The target was a STAS domain-containing protein from Euryarchaeota.

Target sequence: MKKIPALRYRWGNTLDITTADREGKIVLSVTGRVDTSTAPELEQAINRQIENQKRQILLNFAGVTYISSGGLRVLLATAKKLKNPQDKFGLCCLAPEVLKILKLAGFTSIFAIYPSEGEALAGW

Starting binder sequence: SKNLTPAQRKRIAKAKKKIAKSFKKLMKVAVREADIGLENVTEEEGAEFDKLGAQFDKDLIALEKELQ

Here is the predicted structure of the unmutated complex.
């Protein structure tokens, strides 16, 4: 009998993160708000891929409605971890509001940002 | 909107300057934490990020309100 998982899903900010393997490239599809309370879930999902030697990772943010400084922190840490020449890291499908935040924060010069999964993976 | 008054333009410019300042402070800490590894950040260092992050988040919300 599990009591704690139901509380997480029902009571707080949580992310829904699904994983897909696209010919060896990992797509993490994220739904929800990426803020200080939920960013650790995103970080853990990314780190699990890196631990499994999956170092080509695309974050699909189509379901992301908001990103805070906590979320930006995770994106920076991920970019640093995936700095090797064969590594790939990028974002796609950003809502206009989220893209504006990243542009204002200067992250568009740090991260590869694509309009779609297809366009991202085409160059990987 | 595209029909901004001079007063609205000034408020937006001020908000952009404020967020640029808070972002610069936040990124200095964030880069240091990324170099250390987030798992190795002390409670005191994490509190510094949280404080600067809260200010950046507040400044970002203020800018978004001016743009509506």
């Amino acid at each position: 009998m599990k009591k704690i998982p139901a509380l997480r899903y029902r009571w707080g900010n949580t992310l829904d993160i699904t994983t897909a393997d696209r010919e060896g490239k990992i797509v993490l599809s994220v739904t929800g708000r990426v803020d200080t309370s939920t960013a650790p879930e995103l970080e853990q999902a990314i780190n699990r891929q890196i631990e499994n030697q999956k170092r080509q990772i695309l974050l699909n943010f189509a379901g992301v409605t908001y990103i805070s400084s906590g979320g930006l922190r995770v994106l920076l840490a991920t970019a640093k971890k995936l700095k090797n020449p064969q590594d790939k890291f990028g974002l796609c499908c950003l809502a206009p509001e989220v893209l504006k935040i990243l542009k204002l924060a200067g992250f568009t010069s740090i991260f590869a940002i694509y309009p779609s999964e297809g366009e991202a993976l085409a160059g990987w | 909107s595209k029909n901004l008054t001079p007063a609205q333009r000034k408020r937006i410019a001020k908000a952009k300057k404020k967020i640029a300042k808070s972002f610069k402070k936040l990124m200095k800490v964030a880069v240091r934490e990324a170099d250390i590894g987030l798992e190795n950040v002390t409670e005191e260092e994490g509190a510094e990020f949280d404080k600067l992050g809260a200010q950046f988040d507040k400044d970002l919300i203020a800018l978004e309100k001016e743009l509506q």

All structures and binding outcomes described here were computed rather than measured.

## Glutamate at position 41

The first mutant had glutamate in place of Val41, a binder loop residue that only grazed the target's Arg73. Its predicted affinity was lower than that of the starting design, which remained the running best. The mutant could not be placed reliably on the target, so no contacts were available to explain the loss.

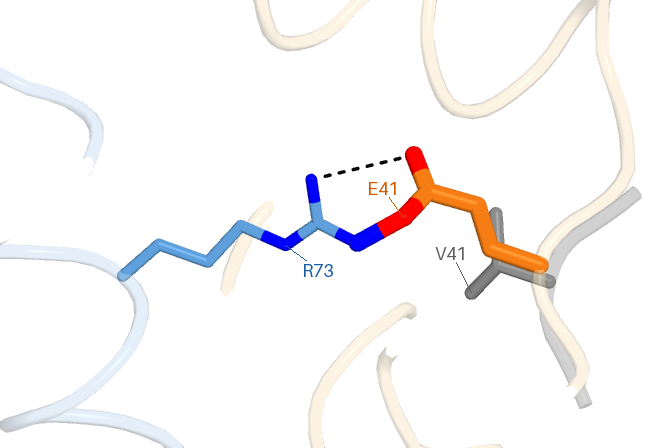
Glutamate (orange, the new side chain) in place of Val41 (gray, the old), with the target's Arg73 in blue. In every panel, a dashed line is a polar contact in that particular model; only those that persist from model to model count as bonds in the text.

## Lysine at position 35

Lysine was put in place of Asp35, which formed a salt bridge from the binder's first helix to the target's Lys80. Predicted binding worsened, and aspartate stayed. The modelled complex was too uncertain to interpret, but the charge reversal had probably turned an attraction to Lys80 into a repulsion.

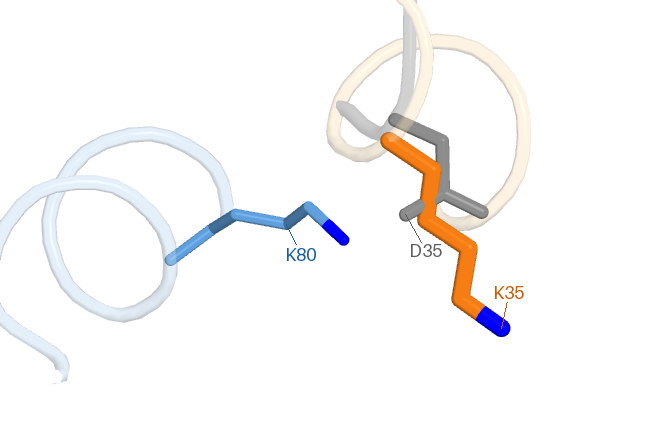
Lysine in place of Asp35, laid onto the earlier design's pose beside the target's Lys80.

## Leucine at position 64

In the binder's second helix, leucine was tried in place of Glu64, which made only glancing contact with the target's Ile101. The prediction pointed to a probable gain in affinity, and this mutant became the running best. Leu64 packed against Ile101. A hydrocarbon side chain presumably suited that nonpolar neighbour better than a carboxylate, which is costly to withdraw from water.

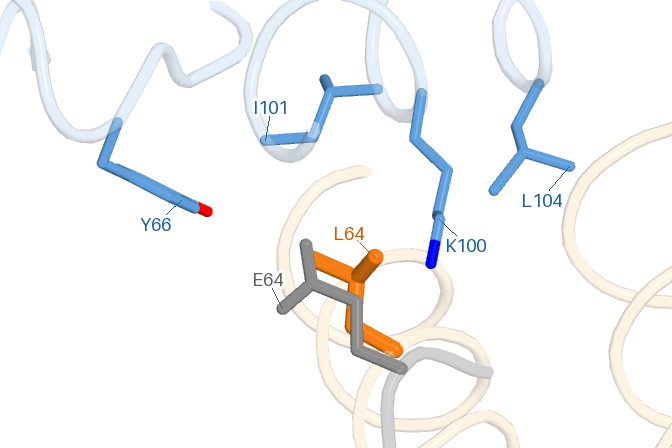
Leucine in place of Glu64, with the target's Tyr66, Lys100, Ile101 and Leu104.

## Phenylalanine at position 19

The next mutant carried phenylalanine in place of Ile19, a first-helix residue with no persistent target contact. Under this substitution, computed binding was better, and it was carried forward. Phe19 rested on the target's Leu104, while the binder's Asp57 lost contact with the target's Ser68. The likely benefit was a hydrophobic contact that isoleucine, branched close to the backbone, was poorly shaped to make.

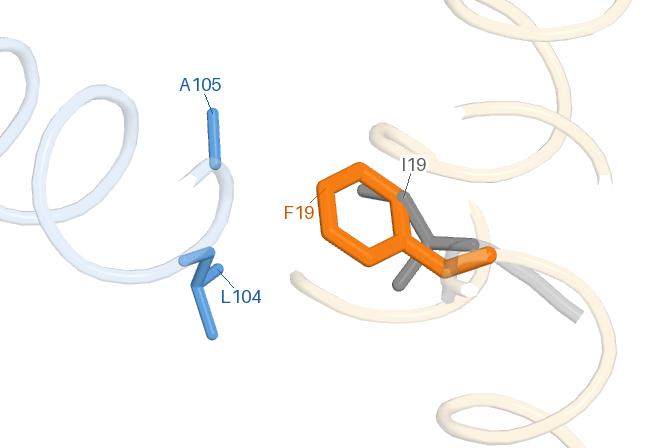
Phenylalanine in place of Ile19, near the target's Leu104 and Ala105.

## Leucine at position 30

Leucine was introduced in place of Ala30, which lay in the first helix and just brushed the target's Leu76. With the running best as reference, predicted affinity increased, and the substitution was kept. Leu30 packed against the target's Leu72 and Arg73. It probably filled space that a methyl group had left open; even arginine offers nonpolar surface along its stem.

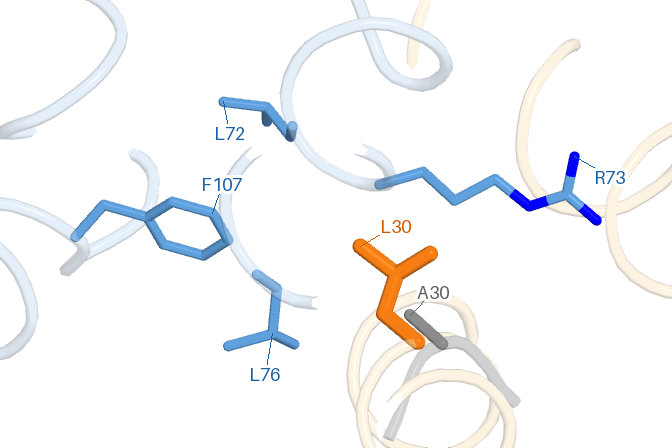
Leucine in place of Ala30, among the target's Leu72, Arg73, Leu76 and Phe107.

## Asparagine at position 23

Also in the first helix, asparagine went in place of Phe23, which lay against the target's Ala105. The target was predicted to be held more tightly, and this mutant became the running best. Asn23 still packed on Ala105 and added a hydrogen bond to its backbone, while the binder's Phe19 and Phe56 now reached that alanine too. Removing the bulky ring may have let these neighbours settle closer, so the gain could not simply be assigned to the hydrogen bond.

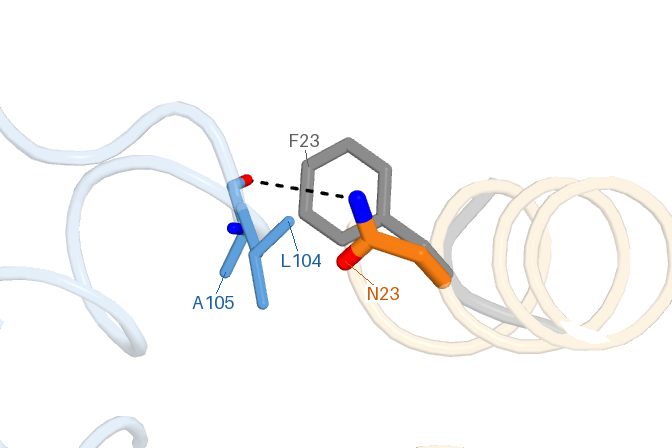
Asparagine in place of Phe23, with the target's Leu104 and Ala105.

## Glutamine at position 33

This mutant had glutamine in place of Glu33, a first-helix residue salt-bridged to the target's Arg73. Its predicted affinity was similar to that of the running best, which was retained. Gln33 hydrogen-bonded to Arg73. The binder's Ala34 gained contact with the target's Ala77, and its Asp57 lost packing on the target's Ser69. A neutral hydrogen-bond acceptor was apparently an adequate partner for the arginine.

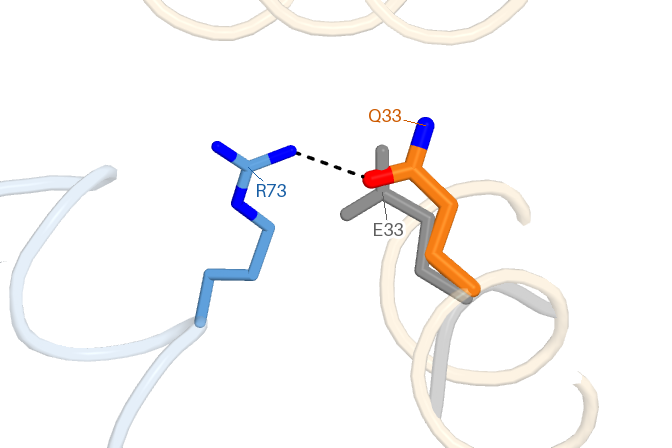
Glutamine in place of Glu33, beside the target's Arg73.

## Lysine at position 33

Lysine was then put in place of Glu33, reversing the charge paired with the target's Arg73. Modelled binding worsened sharply, and the substitution was dropped. Lys33 found no lasting partner, and the binder's Leu30, Ala34 and Leu38 lost contact with the target's Leu72, Leu76 and Ala77, respectively. Since neutral glutamine had been tolerated, the likely cause was repulsion from Arg73 that loosened the surrounding packing.

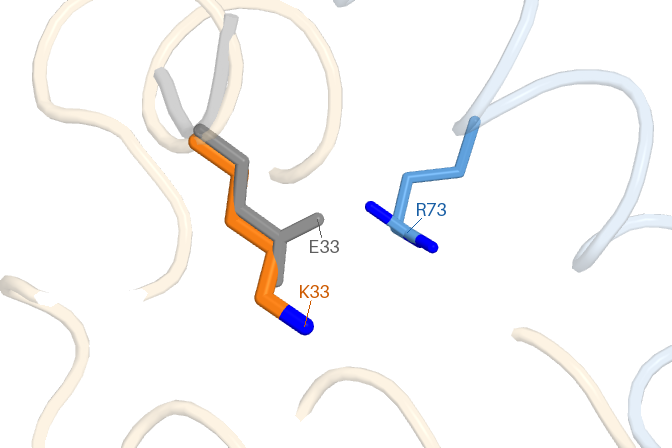
Lysine in place of Glu33, beside the target's Arg73.

## Tryptophan at position 39

In the binder's loop, tryptophan was tried in place of Glu39, which formed a salt bridge with the target's Lys81. The computed result read as a probable loss in affinity, so glutamate was kept. Trp39 only skimmed Lys81. An ion pair had seemingly been given up for a large ring that found little to lie against.

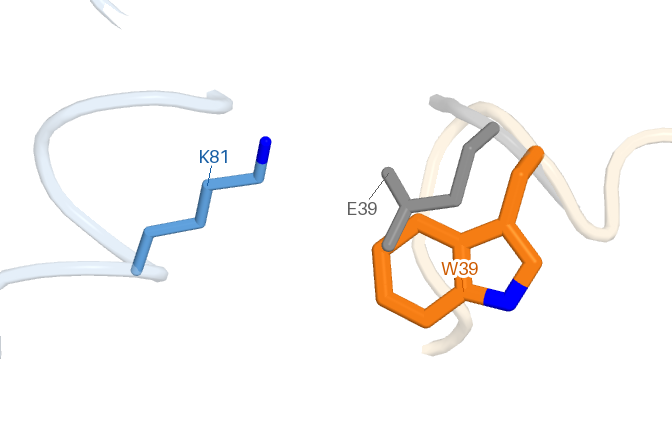
Tryptophan in place of Glu39, with the target's Lys81.

## Leucine at position 57

Leucine went in place of Asp57, a second-helix residue that packed on the target's Ser69 and hydrogen-bonded to both its backbone and its side chain. Under this substitution, predicted binding was far worse, and the running best stood.

Leu57 lay against the target's Tyr66 instead. The binder's Gly53 and Phe56 also lost their hold on Ser69, and Phe19 parted from the target's Ala105. New contacts from the binder's Leu30, Phe49 and Leu60 to the target's Phe107, Gly70 and Leu104, respectively, did not compensate. The aspartate's hydrogen bonds, which a leucine side chain cannot make, had probably held the helix in register.

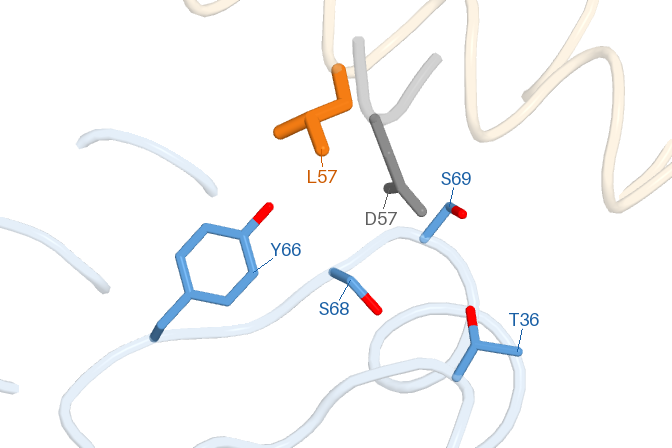
Leucine in place of Asp57, with the target's Thr36, Tyr66, Ser68 and Ser69.

## Leucine at position 61

One helical turn further on, leucine was put in place of Ile61, which scarcely reached the target's Tyr66. Predicted affinity was maintained relative to the running best, and isoleucine stayed. Leu61 touched Tyr66 just as lightly, while the binder's Leu64 gained packing on that tyrosine and Asp57 lost packing on the target's Ser69. The position seemed too peripheral to distinguish the two isomers.

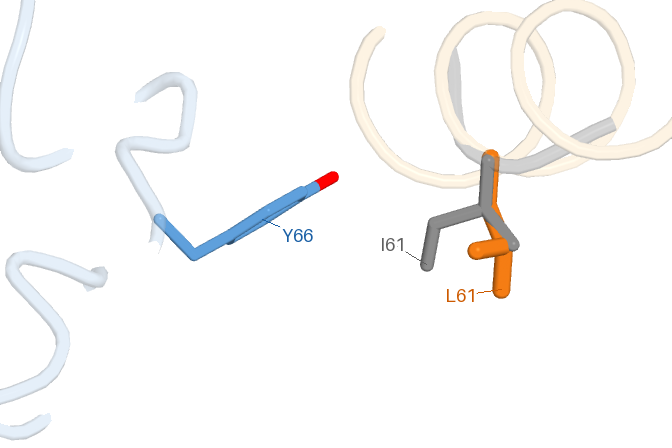
Leucine in place of Ile61, near the target's Tyr66.

## Glutamine at position 23

Glutamine in place of Asn23 lengthened the side chain that packed on the target's Ala105 and hydrogen-bonded to its backbone. The target was expected to be held about equally tightly, and asparagine was retained. Gln23 made both interactions, and the binder's Leu67 gained contact with the target's Leu104. The site appeared to have room for the extra methylene group.

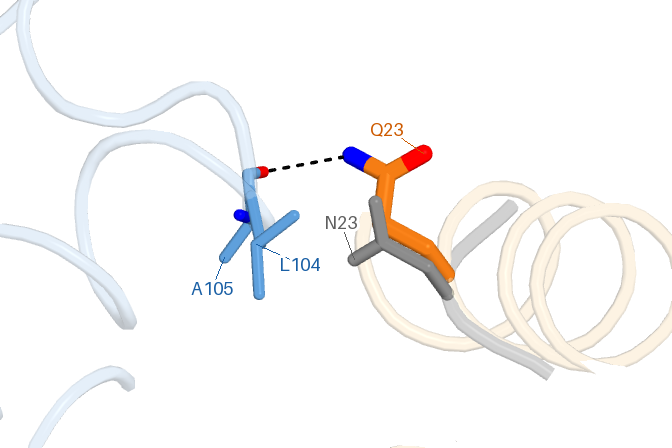
Glutamine in place of Asn23, with the target's Leu104 and Ala105.

## Threonine at position 53

Threonine was introduced in place of Gly53, whose backbone hydrogen-bonded from the second helix to the target's Ser69. The mutant's predicted affinity was far lower than that of the running best, and it was set aside. Thr53 packed on Ser69, but the hydrogen bond was gone. The binder's Leu26 lost contact with Ser69, Leu30 shifted from the target's Leu72 to Leu76, and Ala34 came away from Leu76. Glycine had probably allowed a close approach that a branched side chain obstructed.

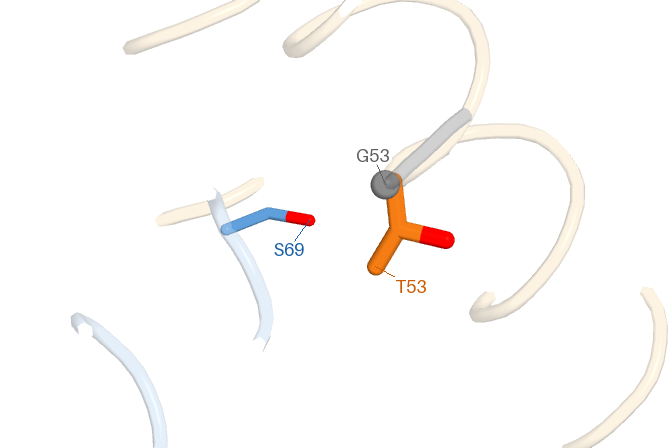
Threonine in place of Gly53, beside the target's Ser69.

## Leucine at position 23

Leucine in place of Asn23 removed the amide that sat against the target's Ala105 and bonded to its backbone. Predicted binding held, and the running best was unchanged. Leu23 packed on Ala105 without a hydrogen bond, and the binder's Phe19 and Phe56 no longer touched that alanine. Neither the bond nor those extra contacts therefore seemed essential. What asparagine, glutamine and leucine shared was being smaller than phenylalanine, which may explain the earlier gain.

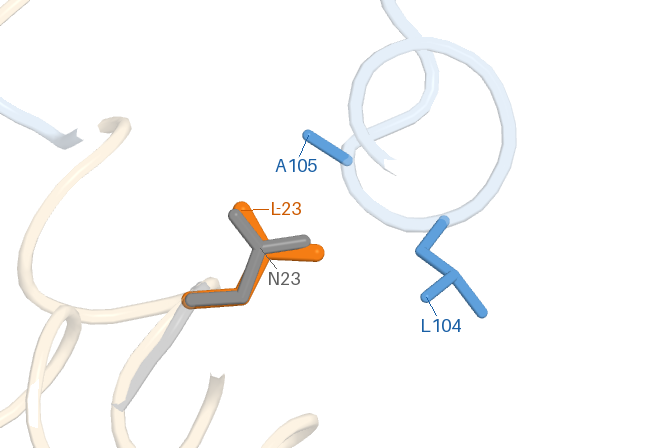
Leucine in place of Asn23, with the target's Leu104 and Ala105.

## Leucine at position 19

This mutant had leucine in place of Phe19, which contacted the target's Leu104 and Ala105. The prediction suggested no real difference in affinity, and phenylalanine stayed. Leu19 kept only the contact with Leu104. Reaching that residue, as isoleucine had not, appeared to matter more than having an aromatic ring.

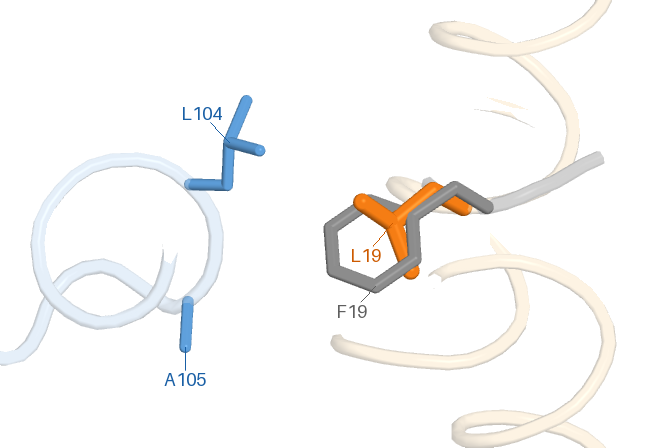
Leucine in place of Phe19, near the target's Leu104 and Ala105.

## Aspartate at position 46

Early in the second helix, aspartate was tried in place of Gly46, which lay at the fringe of the target's Arg73. Computed binding was essentially unaffected, and the substitution was not kept. Asp46 formed a salt bridge with Arg73, while the binder's Asp57 lost packing on the target's Ser69. With Arg73 already paired to the binder's Glu33, a second carboxylate may have had little to add.

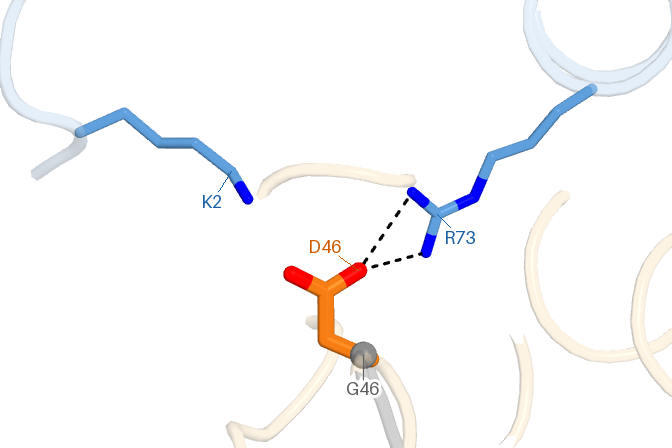
Aspartate in place of Gly46, with the target's Lys2 and Arg73.

## Histidine at position 33

Histidine was put in place of Glu33, the salt-bridge partner of the target's Arg73. Against the running best, predicted affinity was maintained, and glutamate remained. His33 both hydrogen-bonded to Arg73 and packed against it. The binder's Ala34 and Leu38 gained contact with the target's Ala77 and Val74, respectively, and Asp57 lost packing on the target's Ser69. As with glutamine, a hydrogen bond seemed able to stand in for the ion pair.

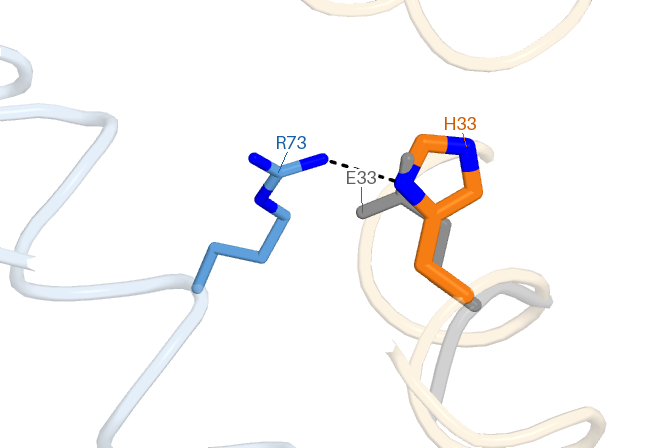
Histidine in place of Glu33, beside the target's Arg73.

## What the predictions favored

The best design overall had this sequence: SKNLTPAQRKRIAKAKKKFAKSNKKLMKVLVREADIGLENVTEEEGAEFDKLGAQFDKDLIALLKELQ

It carried leucine in place of Glu64, phenylalanine in place of Ile19, leucine in place of Ala30 and asparagine in place of Phe23. Its interface was modelled with confidence, and its predicted binding was far better than that of the starting design.

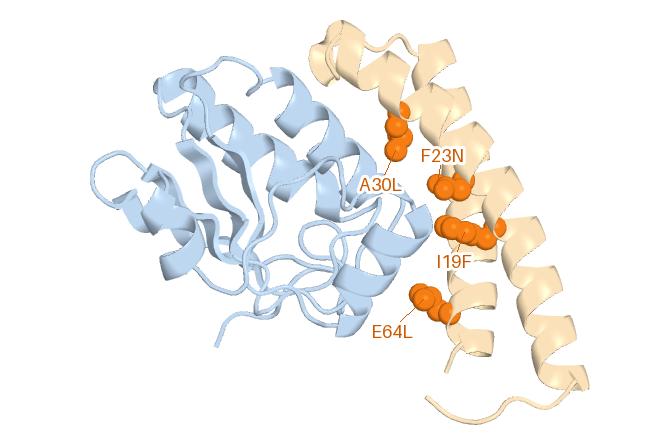
The final complex, with the target pale blue, the binder pale orange and the side chains that differ from the start as orange spheres.

The predictions favored a close, polar fit around the target's loop residue Ser69, supplied by the binder's Gly53 and Asp57. Against the target's helices they favored hydrophobic side chains with enough reach: phenylalanine or leucine at binder position 19 for Leu104, leucine at 30 for Leu72 and Arg73, and leucine at 64 for Lys100 and Ile101. Position 23, facing Ala105, accepted asparagine, glutamine or leucine. The binder's Phe49, Phe56 and Leu60 also lined the interface but were never varied.

The target's basic residues were best matched by acidic or hydrogen-bonding partners: glutamate, glutamine or histidine at binder position 33 for Arg73, aspartate at 35 for Lys80, and glutamate at 39 for Lys81. The predictions argued against phenylalanine at 23, lysine at 35, tryptophan at 39 and glutamate at 41. They argued most strongly against a positive charge at 33, added bulk at 53 and the loss of hydrogen bonding at 57.